# Designing a nanobody against the Cas2 endonuclease

The target is the CRISPR-associated endonuclease Cas2 from an unclassified Candidatus Nitrotoga.

Target sequence: MHGFWIIAYDIADNRRRVRVDRVLKNYAVRVQESVFEGWISHSRLRQLKRELHAEMDTVHDHIRLYALCHWCEGAIKSQGKGRRAEDVDYYIF

Starting nanobody, with both chains numbered sequentially from their first residue: QVQLVETGGGLVQPGGSLRLSCTASGFTVSGRVMTWYRQAPGKQRELVAVISALMGRTNYTDSVRGRFTISRDNTKNMVYLQMNSLKPEDTAVYYCNVLLSSSWGQGTQVTVSS

Every structure and every binding effect described here is a computational prediction, not a laboratory measurement.

## Serine at 33, tyrosine at 52

The predicted binding outcome for serine in place of Val33 and tyrosine in place of Ser52, with the starting design as the incumbent, is a large loss. Val33, in the binder's CDR1, rests against the target's Ile6, and its backbone hydrogen-bonds to the target's Gln32. Ser52, in CDR2, sits against the target's Phe4. With both replacements the model finds no pose it trusts, so the new contacts are unknown. One plausible reason is that serine gives up valine's greasy contact while tyrosine brings much more bulk. The incumbent stays.

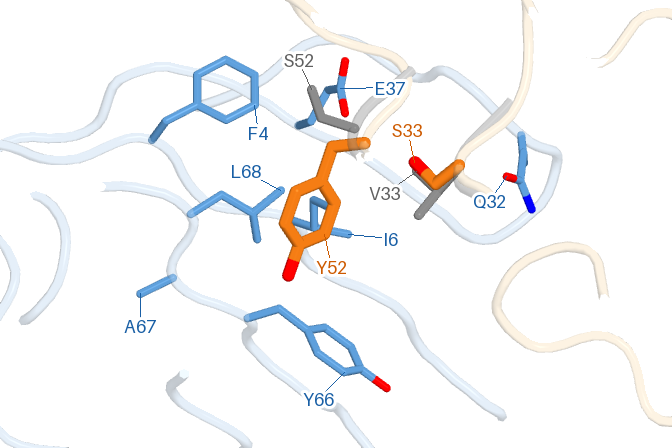
Close-up of serine in place of Val33 and tyrosine in place of Ser52, laid onto the earlier design's pose, with the old side chains gray, the new ones orange and target residues including Phe4, Ile6 and Gln32 blue. The close-ups each come from a single predicted structure, whose polar contacts are dashed; a bond that most other predictions lack is treated as absent in the text.

## Isoleucine at 57, leucine at 59

Upon isoleucine in place of Arg57 and leucine in place of Asn59, the complex with the target is predicted to form more readily. Both positions are in CDR2. Arg57 lies across the target's Phe4, Trp39 and Leu68, and Ile57 keeps all three contacts. Asn59 loses its side-chain hydrogen bond to the backbone of the target's Ala67, and Leu59 instead touches the target's Tyr66, Leu68 and Ala85. The pose shifts, and the binder's Val50 loses its contacts with the target's Leu68 and Phe93. An uncharged side chain probably suits the greasy patch under position 57 better than arginine does, though the pair was tested together. This design becomes the incumbent.

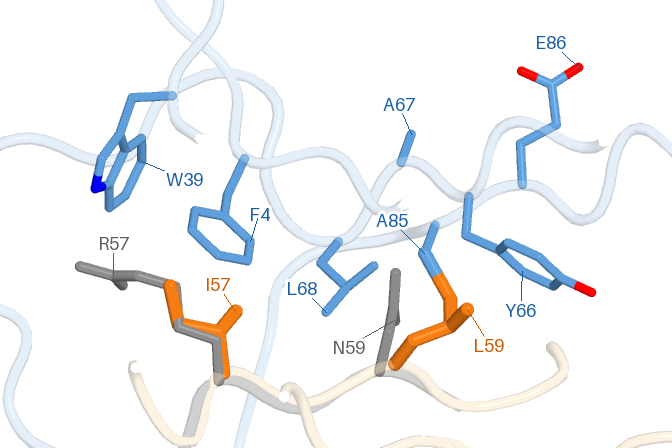
Close-up of isoleucine in place of Arg57 and leucine in place of Asn59, with the old binder laid onto the new pose and target residues including Phe4, Trp39, Ala67 and Leu68.

## Lysine at 32, serine at 54, serine at 58, asparagine at 59

Swapped into the incumbent, the set of lysine in place of Arg32, serine in place of Leu54, serine in place of Thr58 and asparagine in place of Leu59 is predicted to boost binding to the target. In CDR1, position 32 has only a marginal contact with the target's Gln32 before and after. In CDR2, Leu54 touches the target's Val31 and Glu37. Ser54 gives up that packing, keeps the backbone hydrogen bond to Glu37 and adds one from its side chain. Position 58 trades contact with the target's Gly80 for a faint one with Leu68. Asn59 restores the hydrogen bond to the backbone of Ala67 and the contact with Phe93. The likeliest reason is that polar side chains at 54 and 59 find polar partners, but no single replacement can claim the credit. All four are carried forward.

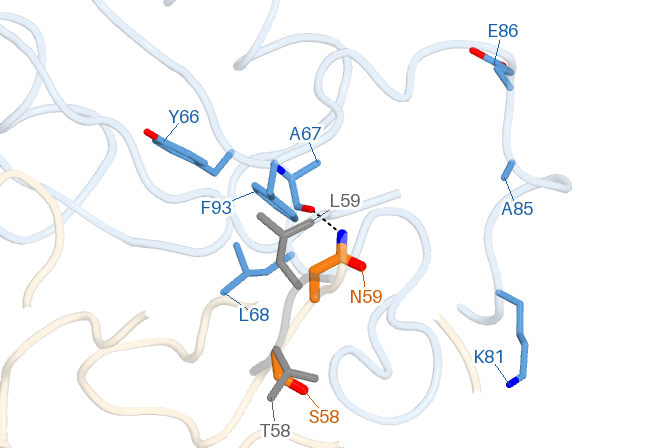
Close-up of asparagine in place of Leu59 and serine in place of Thr58, with target residues including Ala67, Leu68, Gly80's neighbor Lys81 and Phe93.

## Isoleucine at 33, lysine at 54

For isoleucine in place of Val33 and lysine in place of Ser54, the predicted direction of binding to the target is sharply downward. Ile33 keeps valine's contact with the target's Ile6 and the backbone hydrogen bond to Gln32, and adds a contact with Val31. Lys54 keeps the backbone hydrogen bond to the target's Glu37 but loses the side-chain one. In CDR3, Leu99 and Leu100 each lose a contact, with the target's Val35 and Ser34 respectively. The longer lysine may simply fit poorly here, since its positive charge forms no salt bridge with Glu37 in the model. The incumbent is unchanged.

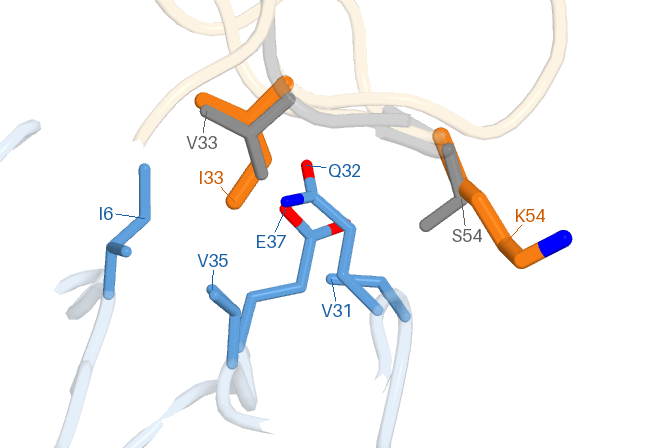
Close-up of isoleucine in place of Val33 and lysine in place of Ser54, with target residues Ile6, Val31, Gln32, Val35 and Glu37.

## Glycine at 53, isoleucine at 99

Engagement of the target by the design with glycine in place of Ala53 and isoleucine in place of Leu99 is predicted to wane. Ala53, in CDR2, touches the target's Val31 and makes a backbone hydrogen bond to Glu37; Gly53 keeps only the bond. Leu99, in CDR3, contacts the target's Val35 and Tyr66 and makes a backbone hydrogen bond to Gln32; Ile99 keeps the contacts but loses the bond. The pose also shifts. Glycine has no side chain to offer Val31, which may be part of the cost. Neither replacement is kept.

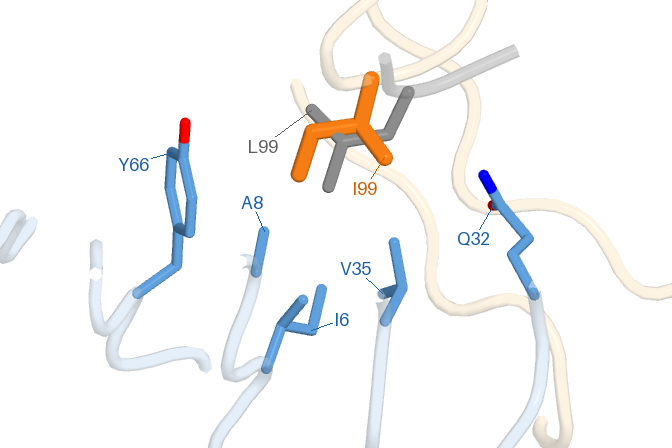
Close-up of isoleucine in place of Leu99, with target residues Ile6, Ala8, Gln32, Val35 and Tyr66.

## Asparagine at 33, valine at 52, tyrosine at 58, glutamate at 98

Modeling suggests that, upon asparagine in place of Val33, valine in place of Ser52, tyrosine in place of Ser58 and glutamate in place of Val98, the binder loses a great deal of affinity for the target. Before the change, Val33 touches the target's Ile6 and Ser52 touches Phe4, while Ser58 and Val98 make only faint contact with Leu68 and Gln32. Afterward no dependable pose emerges. Polar asparagine is a doubtful partner for Ile6, but with four changes at once the cause stays open. The incumbent holds.

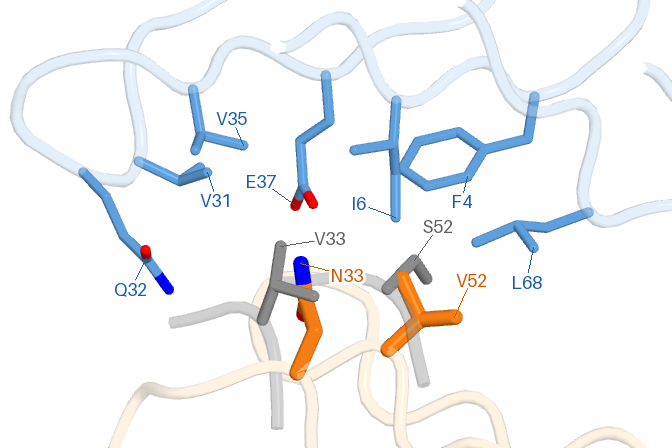
Close-up of asparagine in place of Val33 and valine in place of Ser52, with target residues including Phe4, Ile6, Gln32 and Glu37.

## Isoleucine at 50, glutamine at 100

The predicted binding outcome for isoleucine in place of Val50 and glutamine in place of Leu100, with the incumbent as the point of comparison, is a gain. Val50, in CDR2, touches the target's Leu68 and Phe93; the larger Ile50 reaches Ile6 and Tyr66 as well. Leu100, in CDR3, sits against the target's Ala8, Ser34 and Val35. Gln100 keeps Ala8 and Val35, and its side chain gains a hydrogen bond to the backbone of Tyr9. The pose shifts slightly or more; the contacts alone do not say how much that matters. Extra greasy contact and a new polar bond plausibly both help, though they are not separated. This design is the new incumbent.

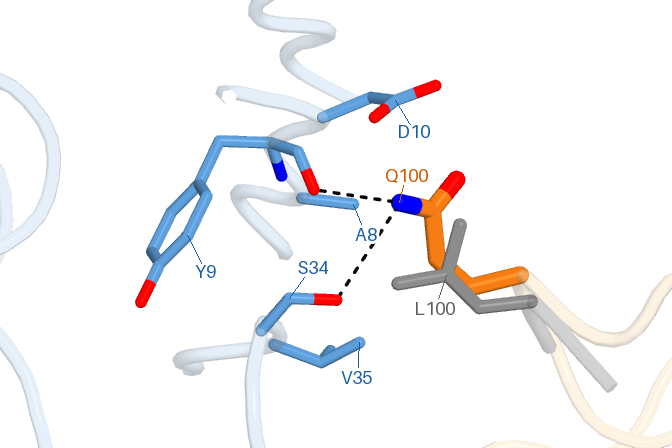
Close-up of glutamine in place of Leu100, with target residues Ala8, Tyr9, Asp10, Ser34 and Val35.

## Valine at 57, tryptophan at 59

Upon valine in place of Ile57 and tryptophan in place of Asn59, the complex with the target is predicted to form far less readily. Ile57 touches the target's Phe4, Trp39 and Leu68, whereas Val57 keeps only Leu68. Trp59 also touches Leu68, but the side-chain hydrogen bond to Ala67 and the contact with Phe93 are gone. As the pose shifts, Ile50 loses Ile6 and Leu68, and the framework residue Leu47 loses Phe93. Tryptophan's bulk may force the binder out of place. Both replacements are dropped.

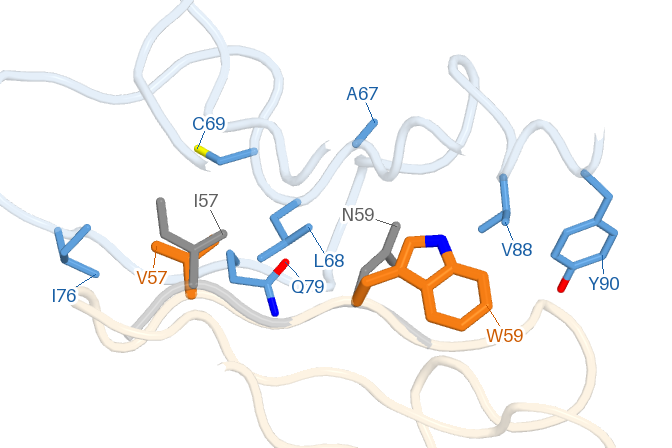
Close-up of tryptophan in place of Asn59 and valine in place of Ile57, with the old binder laid onto the new pose and target residues including Ala67, Leu68 and Val88.

## Threonine at 54, glutamate at 99

Swapped into the incumbent, threonine in place of Ser54 with glutamate in place of Leu99 is predicted to impair binding to the target severely. Ser54 holds the target's Glu37 through both backbone and side chain. Leu99 rests on the target's Tyr66 and hydrogen-bonds to Gln32 through its backbone. The new design yields no pose worth trusting. A negative charge where leucine met an aromatic ring is a likely problem, but threonine's share is unknown. The incumbent remains.

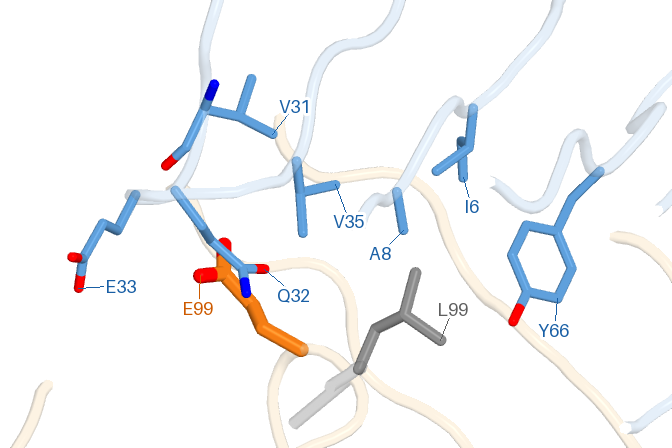
Close-up of glutamate in place of Leu99, laid onto the earlier design's pose, with target residues including Gln32, Glu33, Val35 and Tyr66.

## Valine at 53, asparagine at 54, phenylalanine at 55, isoleucine at 59

For valine in place of Ala53, asparagine in place of Ser54, phenylalanine in place of Met55 and isoleucine in place of Asn59, the predicted direction of binding to the target is downward. Val53 and Asn54 keep their predecessors' contacts with the target's Val31 and Glu37, and Phe55 adds Trp39 to Met55's contact with Phe4. Ile59 loses the hydrogen bond to Ala67 and the contact with Phe93, touching Leu68, Glu86 and Val88 instead. The pose shifts, and the binder's Asp62 ends up near the target's Asp87. Those two negative charges should repel, which may contribute. None of the four is kept.

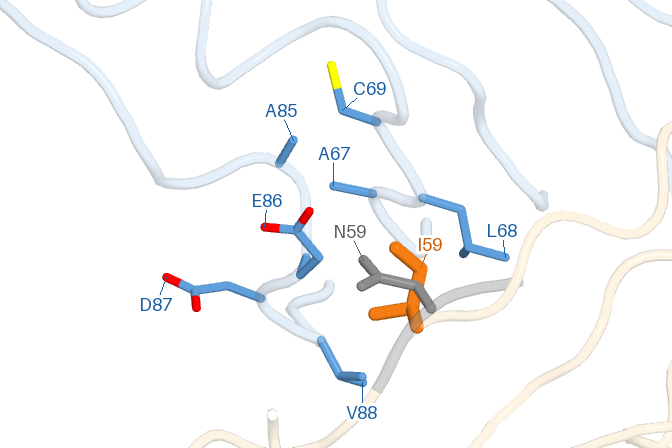
Close-up of isoleucine in place of Asn59, with target residues including Ala67, Leu68, Glu86, Asp87 and Val88.

## Tyrosine at 50, aspartate at 99

Engagement of the target by the design with tyrosine in place of Ile50 and aspartate in place of Leu99 is predicted to wane sharply. Ile50 touches the target's Ile6, Tyr66, Leu68 and Phe93, and Leu99 shares Tyr66 while its backbone bonds to Gln32. The model offers no credible pose for the replacement pair. Aspartate swaps a greasy side chain for a charged one, a probable cost, while tyrosine adds bulk at a crowded spot. The incumbent carries on.

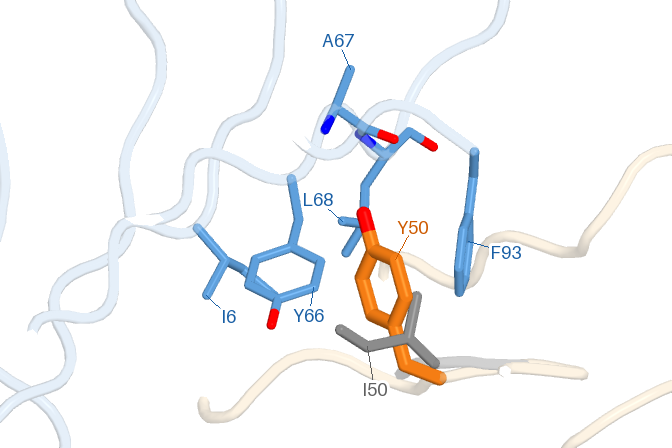
Close-up of tyrosine in place of Ile50, laid onto the earlier design's pose, with target residues Ile6, Tyr66, Ala67, Leu68 and Phe93.

## Tyrosine at 33, leucine at 55, glycine at 59, serine at 99

Modeling suggests that, upon tyrosine in place of Val33, leucine in place of Met55, glycine in place of Asn59 and serine in place of Leu99, the binder loses much of its affinity for the target. The old side chains touch the target's Ile6 (Val33), Phe4 (Met55), Leu68 and Phe93 (Asn59), and Tyr66 (Leu99). No reliable pose replaces them. Glycine cannot make Asn59's side-chain hydrogen bond to Ala67, one likely loss among several possible ones. The incumbent is retained.

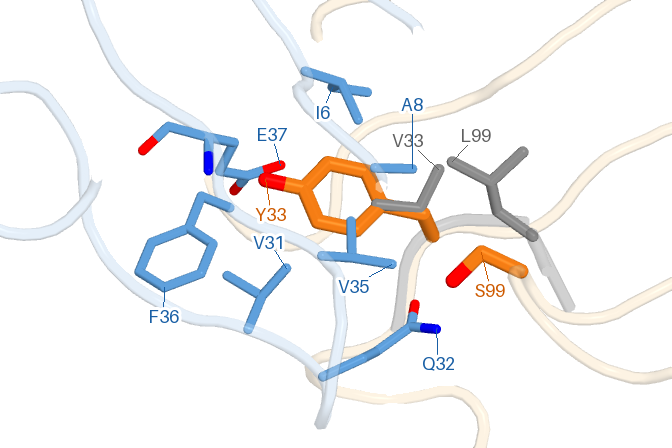
Close-up of tyrosine in place of Val33 and serine in place of Leu99, laid onto the earlier design's pose, with target residues including Ile6, Gln32, Val35 and Glu37.

## Arginine at 52, methionine at 99

The predicted binding outcome for arginine in place of Ser52 and methionine in place of Leu99, with the incumbent as the point of comparison, is a large loss. On paper the contacts look rich. Arg52 keeps the target's Phe4 and forms a salt bridge with Glu37, while Met99 keeps the backbone bond to Gln32 and touches Ile6, Ala8, Val35 and Tyr66. But the pose shifts, Ser54 loses both hydrogen bonds to Glu37, and Ile50 loses Phe93. Arginine may be displacing Ser54 from Glu37 rather than adding to its hold. The design is set aside.

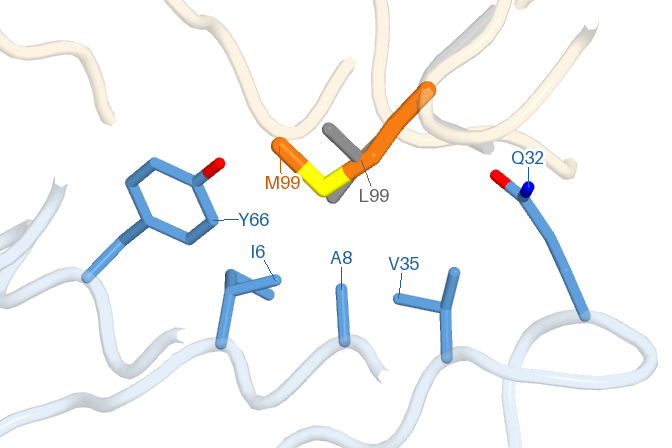
Close-up of methionine in place of Leu99, with the old binder laid onto the new pose and target residues Ile6, Ala8, Gln32, Val35 and Tyr66.

## Valine at 57, aspartate at 58, leucine at 59, threonine at 99

Upon valine in place of Ile57, aspartate in place of Ser58, leucine in place of Asn59 and threonine in place of Leu99, the complex with the target is predicted to form far less readily. Val57 loses the target's Phe4 and Trp39. Asp58 gains contact with Lys81 and a side-chain hydrogen bond to the backbone of Gly82. Leu59 loses the hydrogen bond to Ala67, and Thr99 keeps its backbone bond to Gln32 but not the contact with Tyr66. The pose shifts, costing Ile50 its hold on Leu68 and Phe93. The new polar contacts apparently do not repay the lost greasy ones. The incumbent stands.

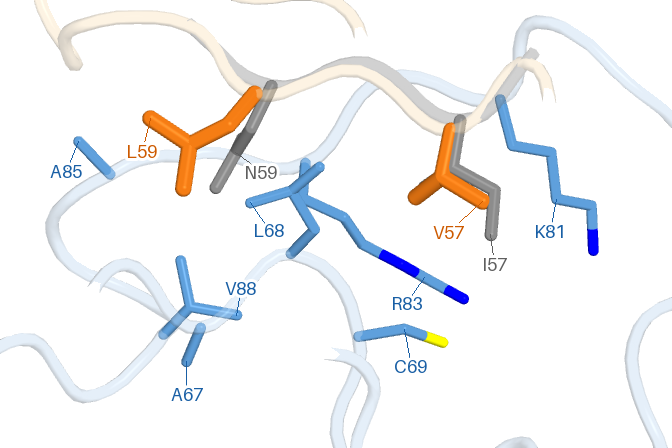
Close-up of leucine in place of Asn59 and valine in place of Ile57, with the old binder laid onto the new pose and target residues including Ala67, Leu68, Lys81 and Val88.

## Tyrosine at 32, arginine at 50, histidine at 52, glutamine at 98

Swapped into the incumbent, tyrosine in place of Lys32, arginine in place of Ile50, histidine in place of Ser52 and glutamine in place of Val98 are together predicted to impair binding to the target severely. Ile50 sits among the target's Ile6, Tyr66, Leu68 and Phe93, and Ser52 touches Phe4; Lys32 and Val98 graze Gln32. The model reaches no convincing pose. Placing arginine's charge in Ile50's greasy surroundings is a likely fault, though it was not tested alone. Nothing is carried forward.

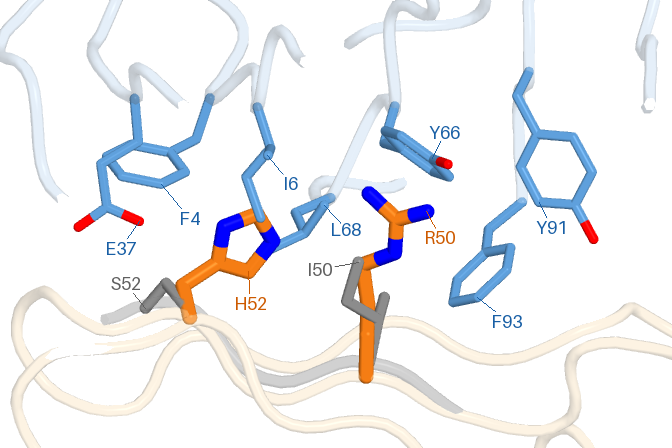
Close-up of arginine in place of Ile50 and histidine in place of Ser52, laid onto the earlier design's pose, with target residues including Phe4, Ile6, Tyr66, Leu68 and Phe93.

## Threonine at 52, asparagine at 58

For threonine in place of Ser52 and asparagine in place of Ser58, the predicted direction of binding to the target is downward. Thr52 keeps the target's Phe4 and adds Ile6 and Leu68, while position 58 still only grazes Leu68. No listed contact is lost, so the contacts do not explain the result. The incumbent keeps its place.

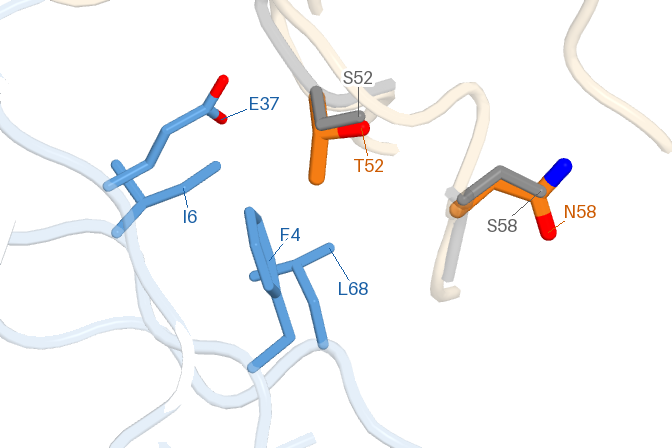
Close-up of threonine in place of Ser52 and asparagine in place of Ser58, with target residues Phe4, Ile6, Glu37 and Leu68.

## Tyrosine at 31, leucine at 52

Engagement of the target by the design with tyrosine in place of Gly31 and leucine in place of Ser52 is predicted to wane sharply. Position 31, in CDR1, makes only slight contact with the target's Val31 either way. Leu52 touches Phe4, Ile6 and Leu68, yet nearby Ala53 loses Val31 and Ile57 loses Trp39. The added bulk may be pushing neighbors off their contacts. The incumbent survives.

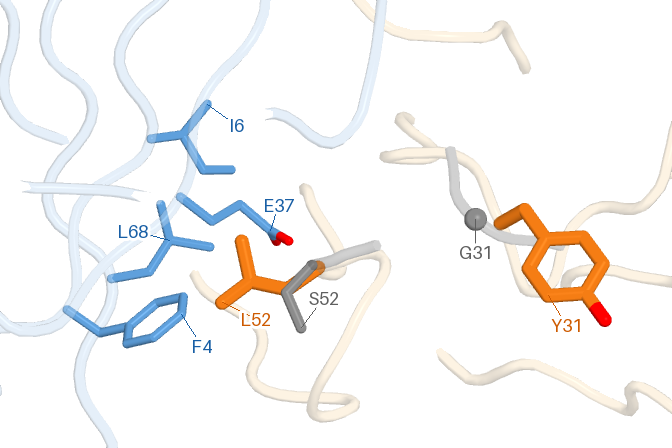
Close-up of leucine in place of Ser52 and tyrosine in place of Gly31, with target residues Phe4, Ile6, Glu37 and Leu68.

## Threonine at 52, threonine at 58

Modeling suggests that, upon threonine in place of both Ser52 and Ser58, the binder loses affinity for the target. Thr52 again touches the target's Phe4, Ile6 and Leu68, and Thr58 grazes Leu68 as serine does. As with the asparagine version, the contacts offer no explanation. Thr52 is common to both designs, which makes it a suspect but not a proven cause. The incumbent is not replaced.

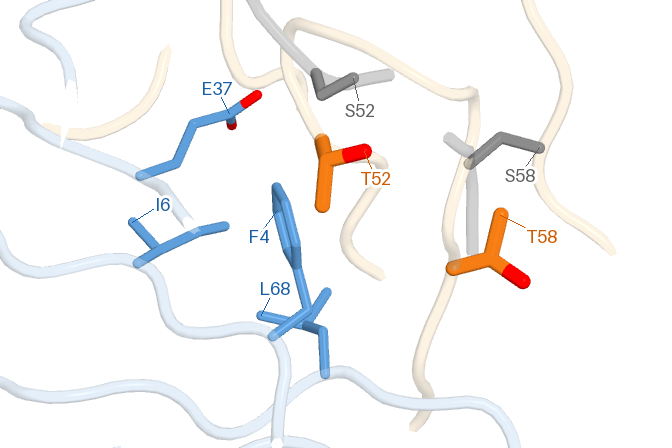
Close-up of threonine in place of Ser52 and threonine in place of Ser58, with target residues Phe4, Ile6, Glu37 and Leu68.

## The best design

The overall best is the design that brought in Ile50 and Gln100, on top of Lys32, Ser54, Ile57 and Ser58. It is predicted to bind far better than the starting nanobody, and its modeled interface is a confident one.

Final sequence: QVQLVETGGGLVQPGGSLRLSCTASGFTVSGKVMTWYRQAPGKQRELVAIISASMGISNYTDSVRGRFTISRDNTKNMVYLQMNSLKPEDTAVYYCNVLQSSSWGQGTQVTVSS

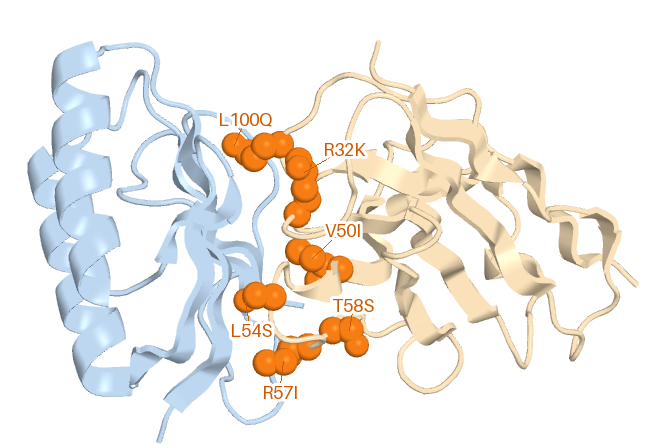
The whole final complex, with the target pale blue, the binder pale orange and the side chains that differ from the start shown as orange spheres.

## What this target wants from a binder

The predictions favor a greasy center with polar contacts around it. Ile50 and Ile57 do much of the central work, against the target's Ile6, Tyr66, Leu68 and Phe93 and against Phe4, Trp39 and Leu68. Isoleucine is the favored size at both: tyrosine and arginine at 50, and valine at 57, appear only in designs predicted to do far worse, always with other changes. Val33 and Leu99 are best left alone, since every design that altered either one fell behind, even when the new side chain was also greasy.

The polar positions matter too. Ser54 suits the target's Glu37, Gln100 reaches the backbone of Tyr9, and Asn59 reaches the backbone of Ala67. Leucine at 59 did accompany an early gain, but asparagine came back with a further one, and later replacements there all came with losses. Small residues look right at 52 and 53. Seven designs enlarged Ser52 and all were predicted to be worse, several despite added contacts, while both glycine and valine at 53 came with losses.

What to avoid, then, is bulk at 52, charge at 50 or 99, and judging a design by its number of contacts. Because most replacements were tested in groups, these are leanings of the model, and single changes would be the way to test them.